Client: The target is a peptidoglycan-binding domain-containing protein from Streptomyces: MITRKRLALATATVALGSGLALGPAAGAFATAPQAAPARAAAEYSCANELYSGTAITKAGSPKKQVAEVQCLLKLFHGYSSLKADGLYGNKTHKAVYSFQKKKFPNKPSEWDGIVGKKTWAKLRAW

The starting nanobody, numbered sequentially, is: QVQLQESGGGLVQAGGSLRLSCATSTHLSNIKAVAWFRQAPGKEREFVAVLKIRDGSTDYANSVKNRFTISRDNAKNTVYLQMNSLKPEDTAVYYCAAVEKPDGGGITSLDFNWGQGTQVTVSS

In silico complex, binder last:
């Protein structure tokens, strides 16, 4: 009546074994409990200058250097929803790209989403 | 150096309103931006709102958009934070901070001059 495959699926490795609920089947399709919320990334307050230089700033750059870019964009250039977490991710890259389009409207070669000396100058000249 | 003095904090019930004032020691035309920050117990100081003096543009943290309004009175050298629909989560010390116009150049840094802060407590 009930197929062995359905009983095995109901009772097998997906079942509530000791480590199996968290093991390789964690990405499984079972009715998992609501996942714990992702840990919030730390955010700089933007209350103090974190970096005064002009080094190229992009993915993998030092946290305070990245956070300075994010703080300037957030506080002074209208990117108020940008998180100043010191991580040069996709949101920061897009914000810098958008900023470069605004500040260098006739120079598409400047729209690379990477903060070099020219972009640093525009971030600090408002 | 510009000096800043906050006032208008206090105790208010949830859903209520307060207006904070930030009096500056100089004419606002000598200032590039005035911002409000807040610090809840055990938390880092966080951005709330900014007013850029030259063009009057404003920006807000997402947590306070549509509830808080930053404004100014040039005659009184004062910047305001109108706080409406207050929530217990808004309980914090509120600080105003200012960036002065740089001498002879357009370079602006995150070098704020800070007020002493004013306590806002929102009871549930």
């Amino acid at each position: 009546m009930i197929t062995r495959k359905r009983l095995a699926l109901a009772t097998a490795t997906v079942a509530l074994g000791s480590g199996l609920a968290l093991g390789p089947a964690a990405g499984a399709f079972a009715t998992a409990p609501q996942a714990a919320p992702a840990r919030a990334a730390a955010e700089y307050s933007c209350a103090n200058e974190l970096y005064s230089g002009t080094a190229i700033t992009k993915a993998g750059s030092p946290k305070k250097q990245v956070a300075e870019v994010q703080c300037l964009l957030k506080l002074f250039h209208g990117y108020s929803s940008l998180k100043a977490d010191g991580l040069y991710g996709n949101k920061t890259h897009k914000a810098v790209y958008s900023f470069q389009k605004k500040k260098f409207p006739n120079k598409p070669s400047e729209w690379d989403g990477i903060v070099g000396k020219k972009t640093w100058a525009k971030l600090r000249a408002w | 150096q510009v000096q800043l003095q906050e006032s208008g904090g206090g105790l208010v019930q949830a859903g209520g309103s307060l207006r904070l004032s930030c009096a500056t020691s100089t004419h606002l035309s000598n200032i590039k931006a005035v911002a409000w920050f807040r610090q809840a117990p055990g938390k880092e100081r966080e951005f709330v709102a900014v007013l850029k003096i030259r063009d009057g543009s404003t920006d807000y943290a997402n947590s306070v958009k549509n509830r808080f309004t930053i404004s100014r009175d040039n005659a009184k050298n004062t910047v305001y934070l109108q706080m409406n629909s207050l929530k217990p989560e808004d309980t914090a010390v509120y600080y105003c901070a200012a960036v002065e116009k740089p001498d002879g150049g357009g370079i602006t840094s995150l070098d704020f001059n800070w007020g002493q802060g004013t306590q806002v407590t929102v009871s549930s």

Consultant: Every structure and binding outcome here is computed rather than measured.

Client: What does A33M+G106N+S109G do to the nanobody?

Consultant: It underperforms in silico, and the model cannot place it reliably. Originally, A33 in CDR1 rests against target W126, while in CDR3, G106 has no steady partner and S109 grazes target E49. Methionine may crowd W126, but the three substitutions cannot be separated.

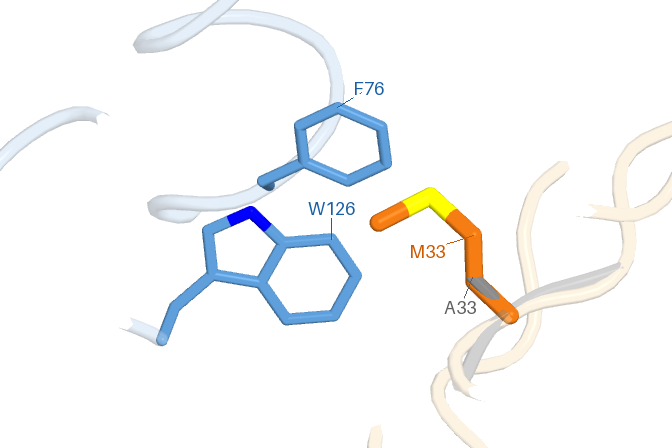
A33M overlaid on the earlier pose near target F76 and W126, with the old side chain gray, the new orange and target residues blue. Each close-up shows one of several predicted models, with close polar atoms joined by dashes; the text counts only contacts that most of the models share.

Client: And S109L alone?

Consultant: Predicted affinity is essentially unchanged. Leucine packs against target E49, but binder T108 loses its contact with target W126, perhaps offsetting that. The starting design remains the incumbent.

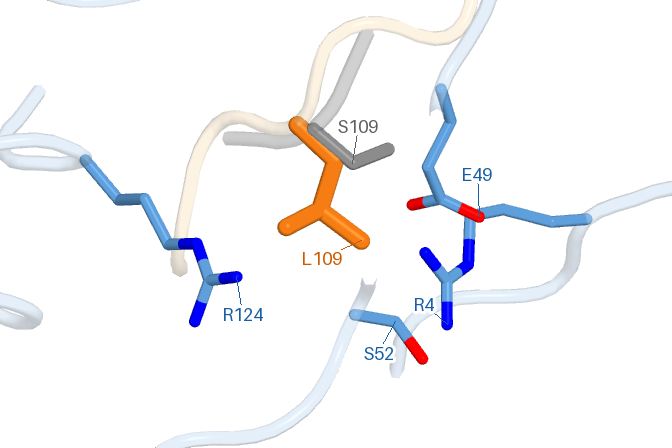
S109L near target E49, S52 and R124, with the old binder overlaid on the new pose.

Client: What about I31V+S109G+L110Y?

Consultant: That is a predicted gain, and it becomes the incumbent. In CDR3, L110 lies against target N48, E49, L72 and F76. Tyrosine keeps these partners, adds helix residues E68 and L75, and hydrogen-bonds to the N48 backbone in place of a backbone bond to E49. A ring with a polar tip plausibly suits this meeting of loop and helix. V31 has no steady contact and G109 only brushes the target, though neither can be ruled out as a contributor.

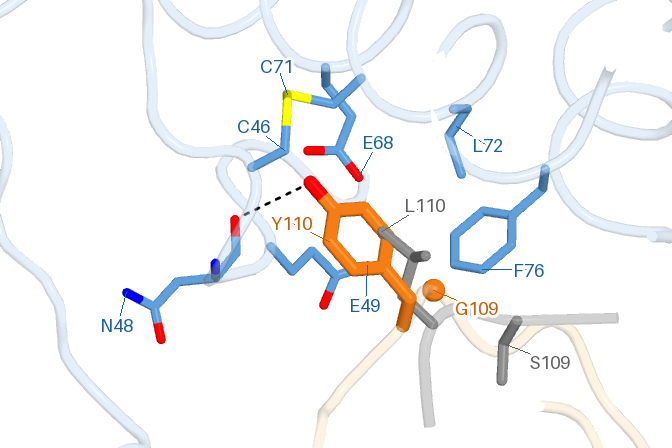
L110Y and S109G with target C46, N48, E49, E68, L72 and F76.

Client: How does D59Y fare?

Consultant: It strongly outperforms the incumbent in silico and replaces it. In CDR2, aspartate touches target G78 and hydrogen-bonds to S80. Tyrosine gives up that bond but lies across F76, H77 and G78, where a target helix runs into a loop. Its broad ring probably covers this surface better than a short, charged side chain. Meanwhile, binder Y110 leaves target E68 and gains a hydrogen bond to the C46 backbone.

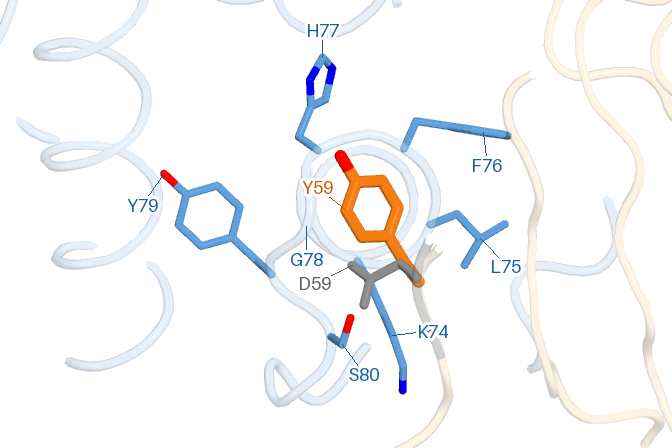
D59Y beside target F76, H77, G78 and S80.

Client: What happens with Y110K?

Consultant: The variant is less likely to bind, by the model. Tyrosine bonds to the target's C46 backbone and packs against C46, N48, E49 and F76, whereas lysine only skims N48 and E49. Binder N62 also loses its hydrogen bond to target S81. A positive charge near E49 apparently cannot replace the ring's packing.

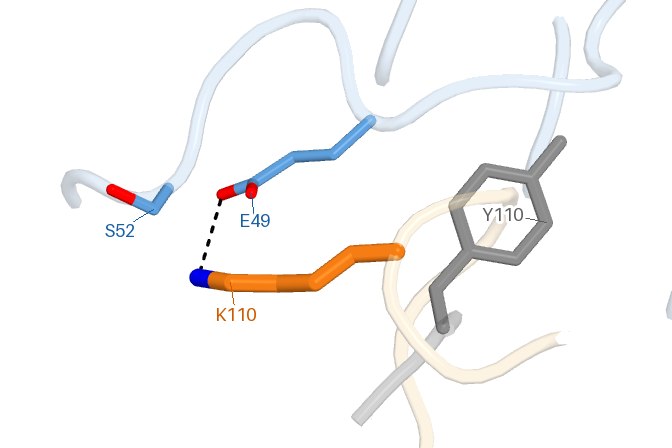
Y110K near target E49 and S52, with the old binder overlaid on the new pose.

Client: And V50T+K52R+Y59E, all in CDR2?

Consultant: Predicted affinity is much lower. T50 retains valine's contact with target F76. R52 still meets target W126 but loses lysine's packing and backbone hydrogen bond with F76. E59 touches target L75 and bonds to the G78 backbone, leaving F76 and H77. The bond from binder N62 to S81 goes too. Weaker coverage of F76 is a plausible cause, though no single substitution can be blamed.

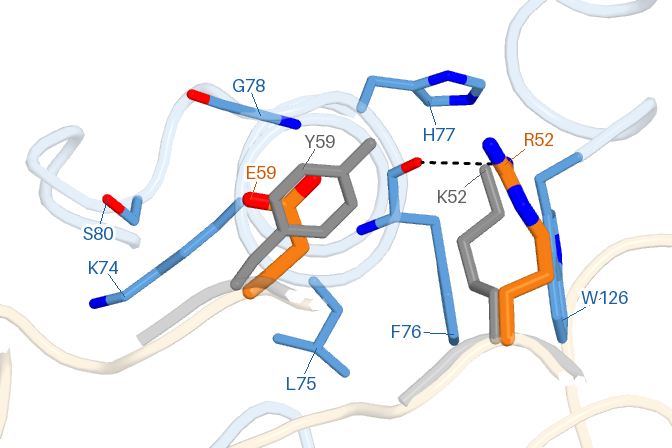
Y59E and K52R with target L75, F76, H77, G78 and W126.

Client: What does Y110H give?

Consultant: A predicted loss. Histidine keeps the bond to the target's C46 backbone, adds bonds to the N48 backbone and E68, and still packs against F76. The contacts do not explain the result.

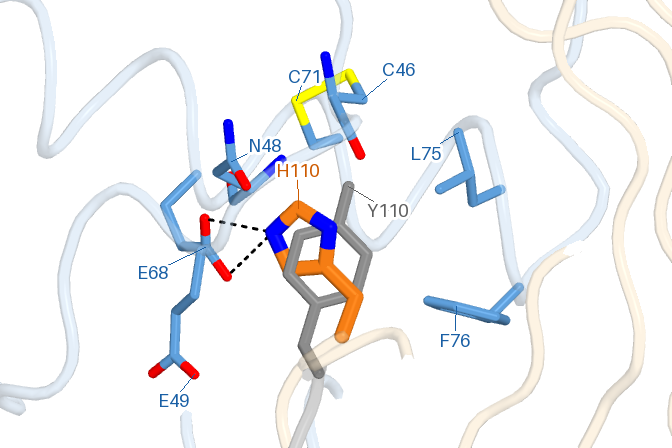
Y110H among target C46, N48, E49, E68, C71 and F76.

Client: What about Y59R?

Consultant: The calculation strongly disfavors it. Of tyrosine's target partners, arginine keeps only G78, and binder K52 stops packing against F76. This suggests that a long, charged chain is a poor stand-in for a flat ring here.

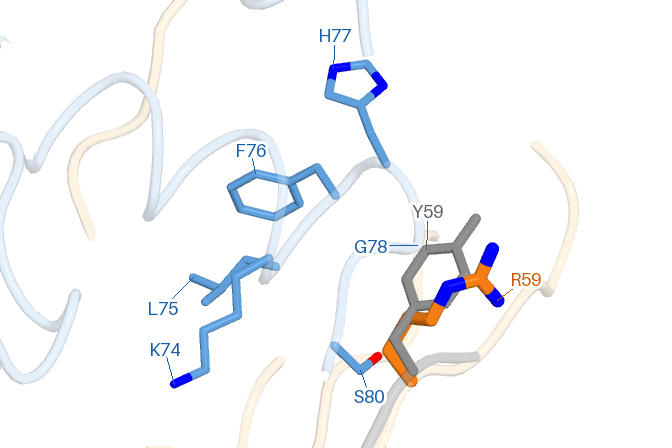
Y59R beside target F76, H77 and G78.

Client: How does A33V+Y59F+F112L compare?

Consultant: It underperforms by a wide margin in silico, with no dependable binding arrangement. The substitutions alter the residues facing target W126, the F76 to G78 stretch and L75, respectively. With all three changed, this cannot tell us whether tyrosine's hydroxyl matters.

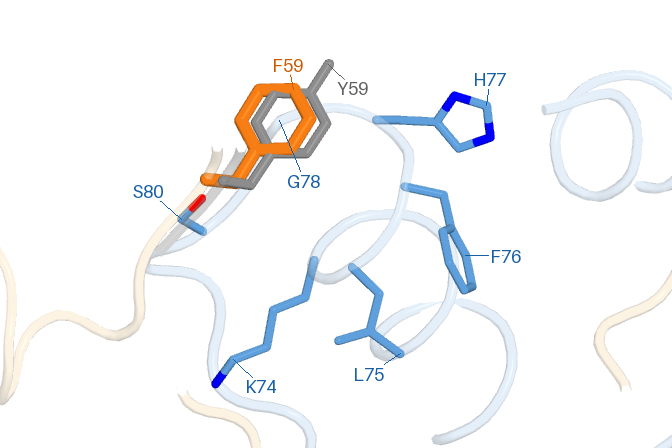
Y59F with target L75, F76, H77 and G78.

Client: And Y59V?

Consultant: Predicted affinity drops. Valine touches target S80 instead of F76, H77 and G78. It is hydrophobic, but probably too short to span the surface that tyrosine covers.

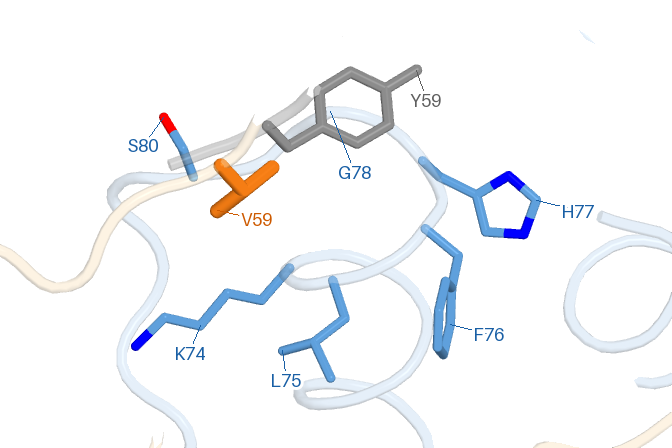
Y59V near target F76, H77, G78 and S80.

Client: What comes of K32R+Y59D+Y110L?

Consultant: A large predicted loss. In CDR1, R32 stays on target W126 and adds a bond to the R124 backbone. D59 bonds to the target's G78 backbone but lacks the ring's packing, while L110 retains F76 and loses C46. Removing both tyrosines probably accounts for the loss, leaving arginine's own effect unknown.

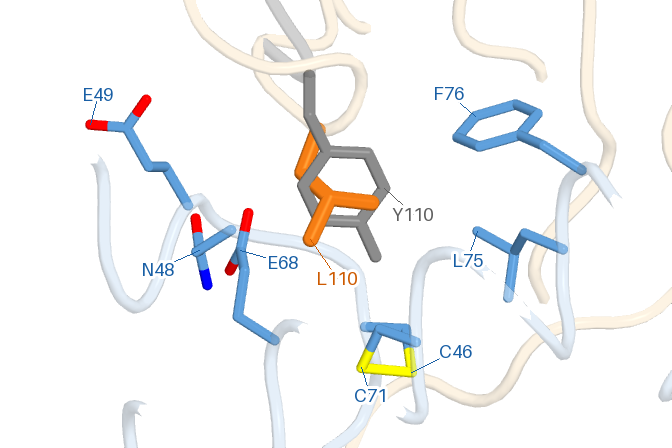
Y110L among target C46, N48, E49, E68, C71 and F76.

Client: What about D111H?

Consultant: It is favored by the calculation and becomes the incumbent. Neither side chain at this CDR3 position contacts the target steadily, so there is no direct explanation. Removing a negative charge or shifting the loop's shape might help, but that is conjecture.

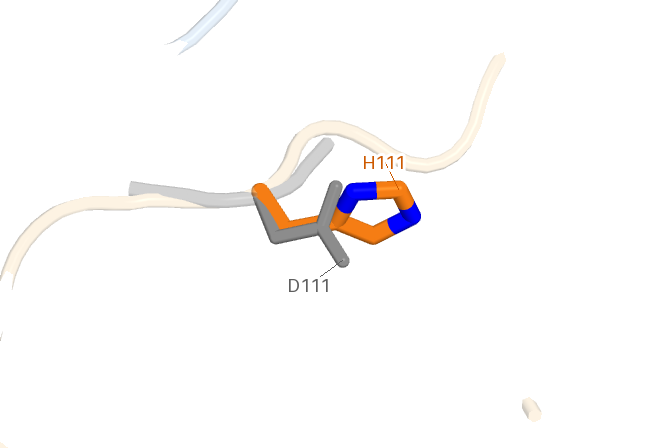
D111H, with no target residue close enough to be drawn.

Client: And A33K+V99T+F112P?

Consultant: This variant is far less likely to bind, by the model, which finds no convincing placement. In the incumbent, A33 and CDR3's V99 both pack against target W126, and F112 meets target A47 and L75. Added polarity beside the tryptophan, loss of the phenyl ring or proline's backbone constraint could each be responsible.

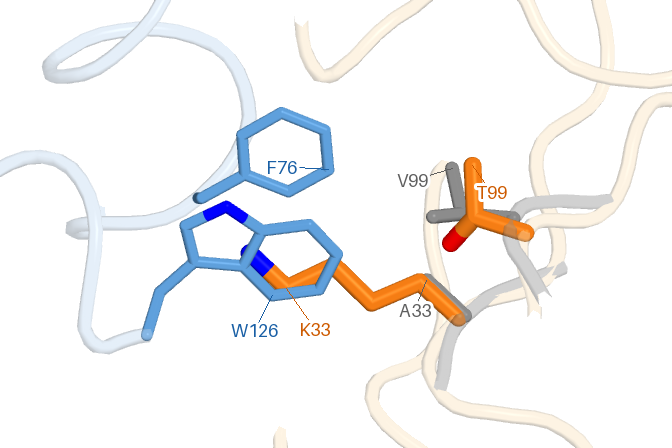
A33K and V99T overlaid on the earlier pose near target F76 and W126.

Client: How does R54Y+I107V+Y110T do?

Consultant: It underperforms in silico. In CDR2, Y54 loses arginine's hydrogen bond to the target's W126 backbone, and V107 loses a faint touch on target R124. The small T110 keeps only F76 of tyrosine's partners, and binder G109 no longer bonds to target E49. Any of these losses may contribute.

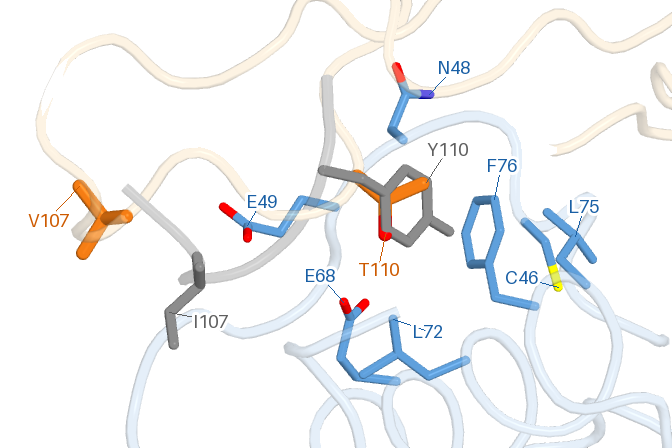
Y110T and I107V with target C46, N48, E49, L72 and F76.

Client: And I107Q?

Consultant: The calculation sees little difference, so the incumbent stays. Both side chains merely graze target R124, which suggests a peripheral position.

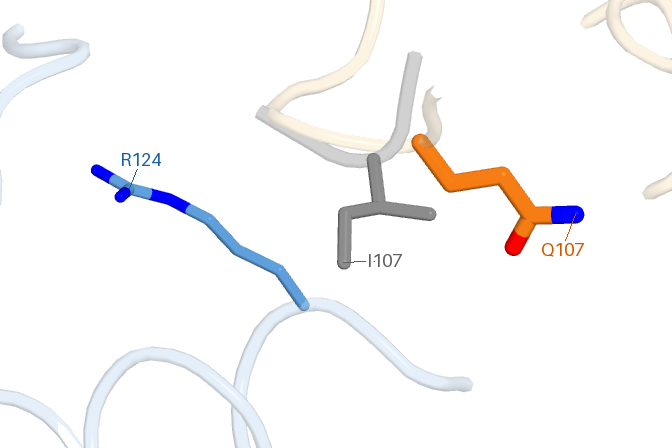
I107Q near target R124.

Client: Which design comes out best overall?

Consultant: The one carrying I31V+D59Y+S109G+L110Y+D111H, with a confidently modelled interface and far higher predicted affinity than the start: QVQLQESGGGLVQAGGSLRLSCATSTHLSNVKAVAWFRQAPGKEREFVAVLKIRDGSTYYANSVKNRFTISRDNAKNTVYLQMNSLKPEDTAVYYCAAVEKPDGGGITGYHFNWGQGTQVTVSS

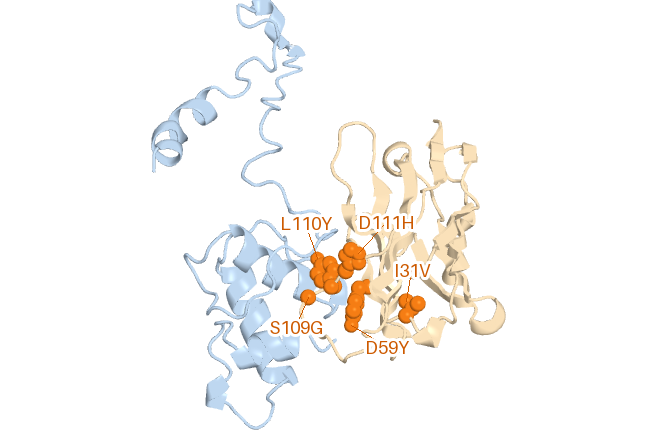
The final complex, with the target pale blue, the binder pale orange and side chains that differ from the start as orange spheres.

Client: So what does this target want from a binder?

Consultant: The predictions favor tyrosines on either side of target F76. Binder Y59 covers F76, H77 and G78, while Y110 packs against C46, N48, L72 and F76 and bonds to the C46 backbone. They also favor histidine over aspartate at 111, for unclear reasons.

The best design surrounds target W126 with K32, a small A33 and a nonpolar V99, while K52 and R54 bond to the backbones of target F76 and W126. Binder F37, F47, F112 and W114 supply aromatic packing around target C46, A47 and L75. These roles are less certain, since none of these positions is changed alone.

The calculations argue against aspartate, arginine or valine at 59, and lysine or histidine at 110. Enlarging A33 looks risky, although it is only tried alongside other substitutions. Extra hydrogen bonds need not raise predicted affinity, and the single substitutions at 107 and 109 make little difference.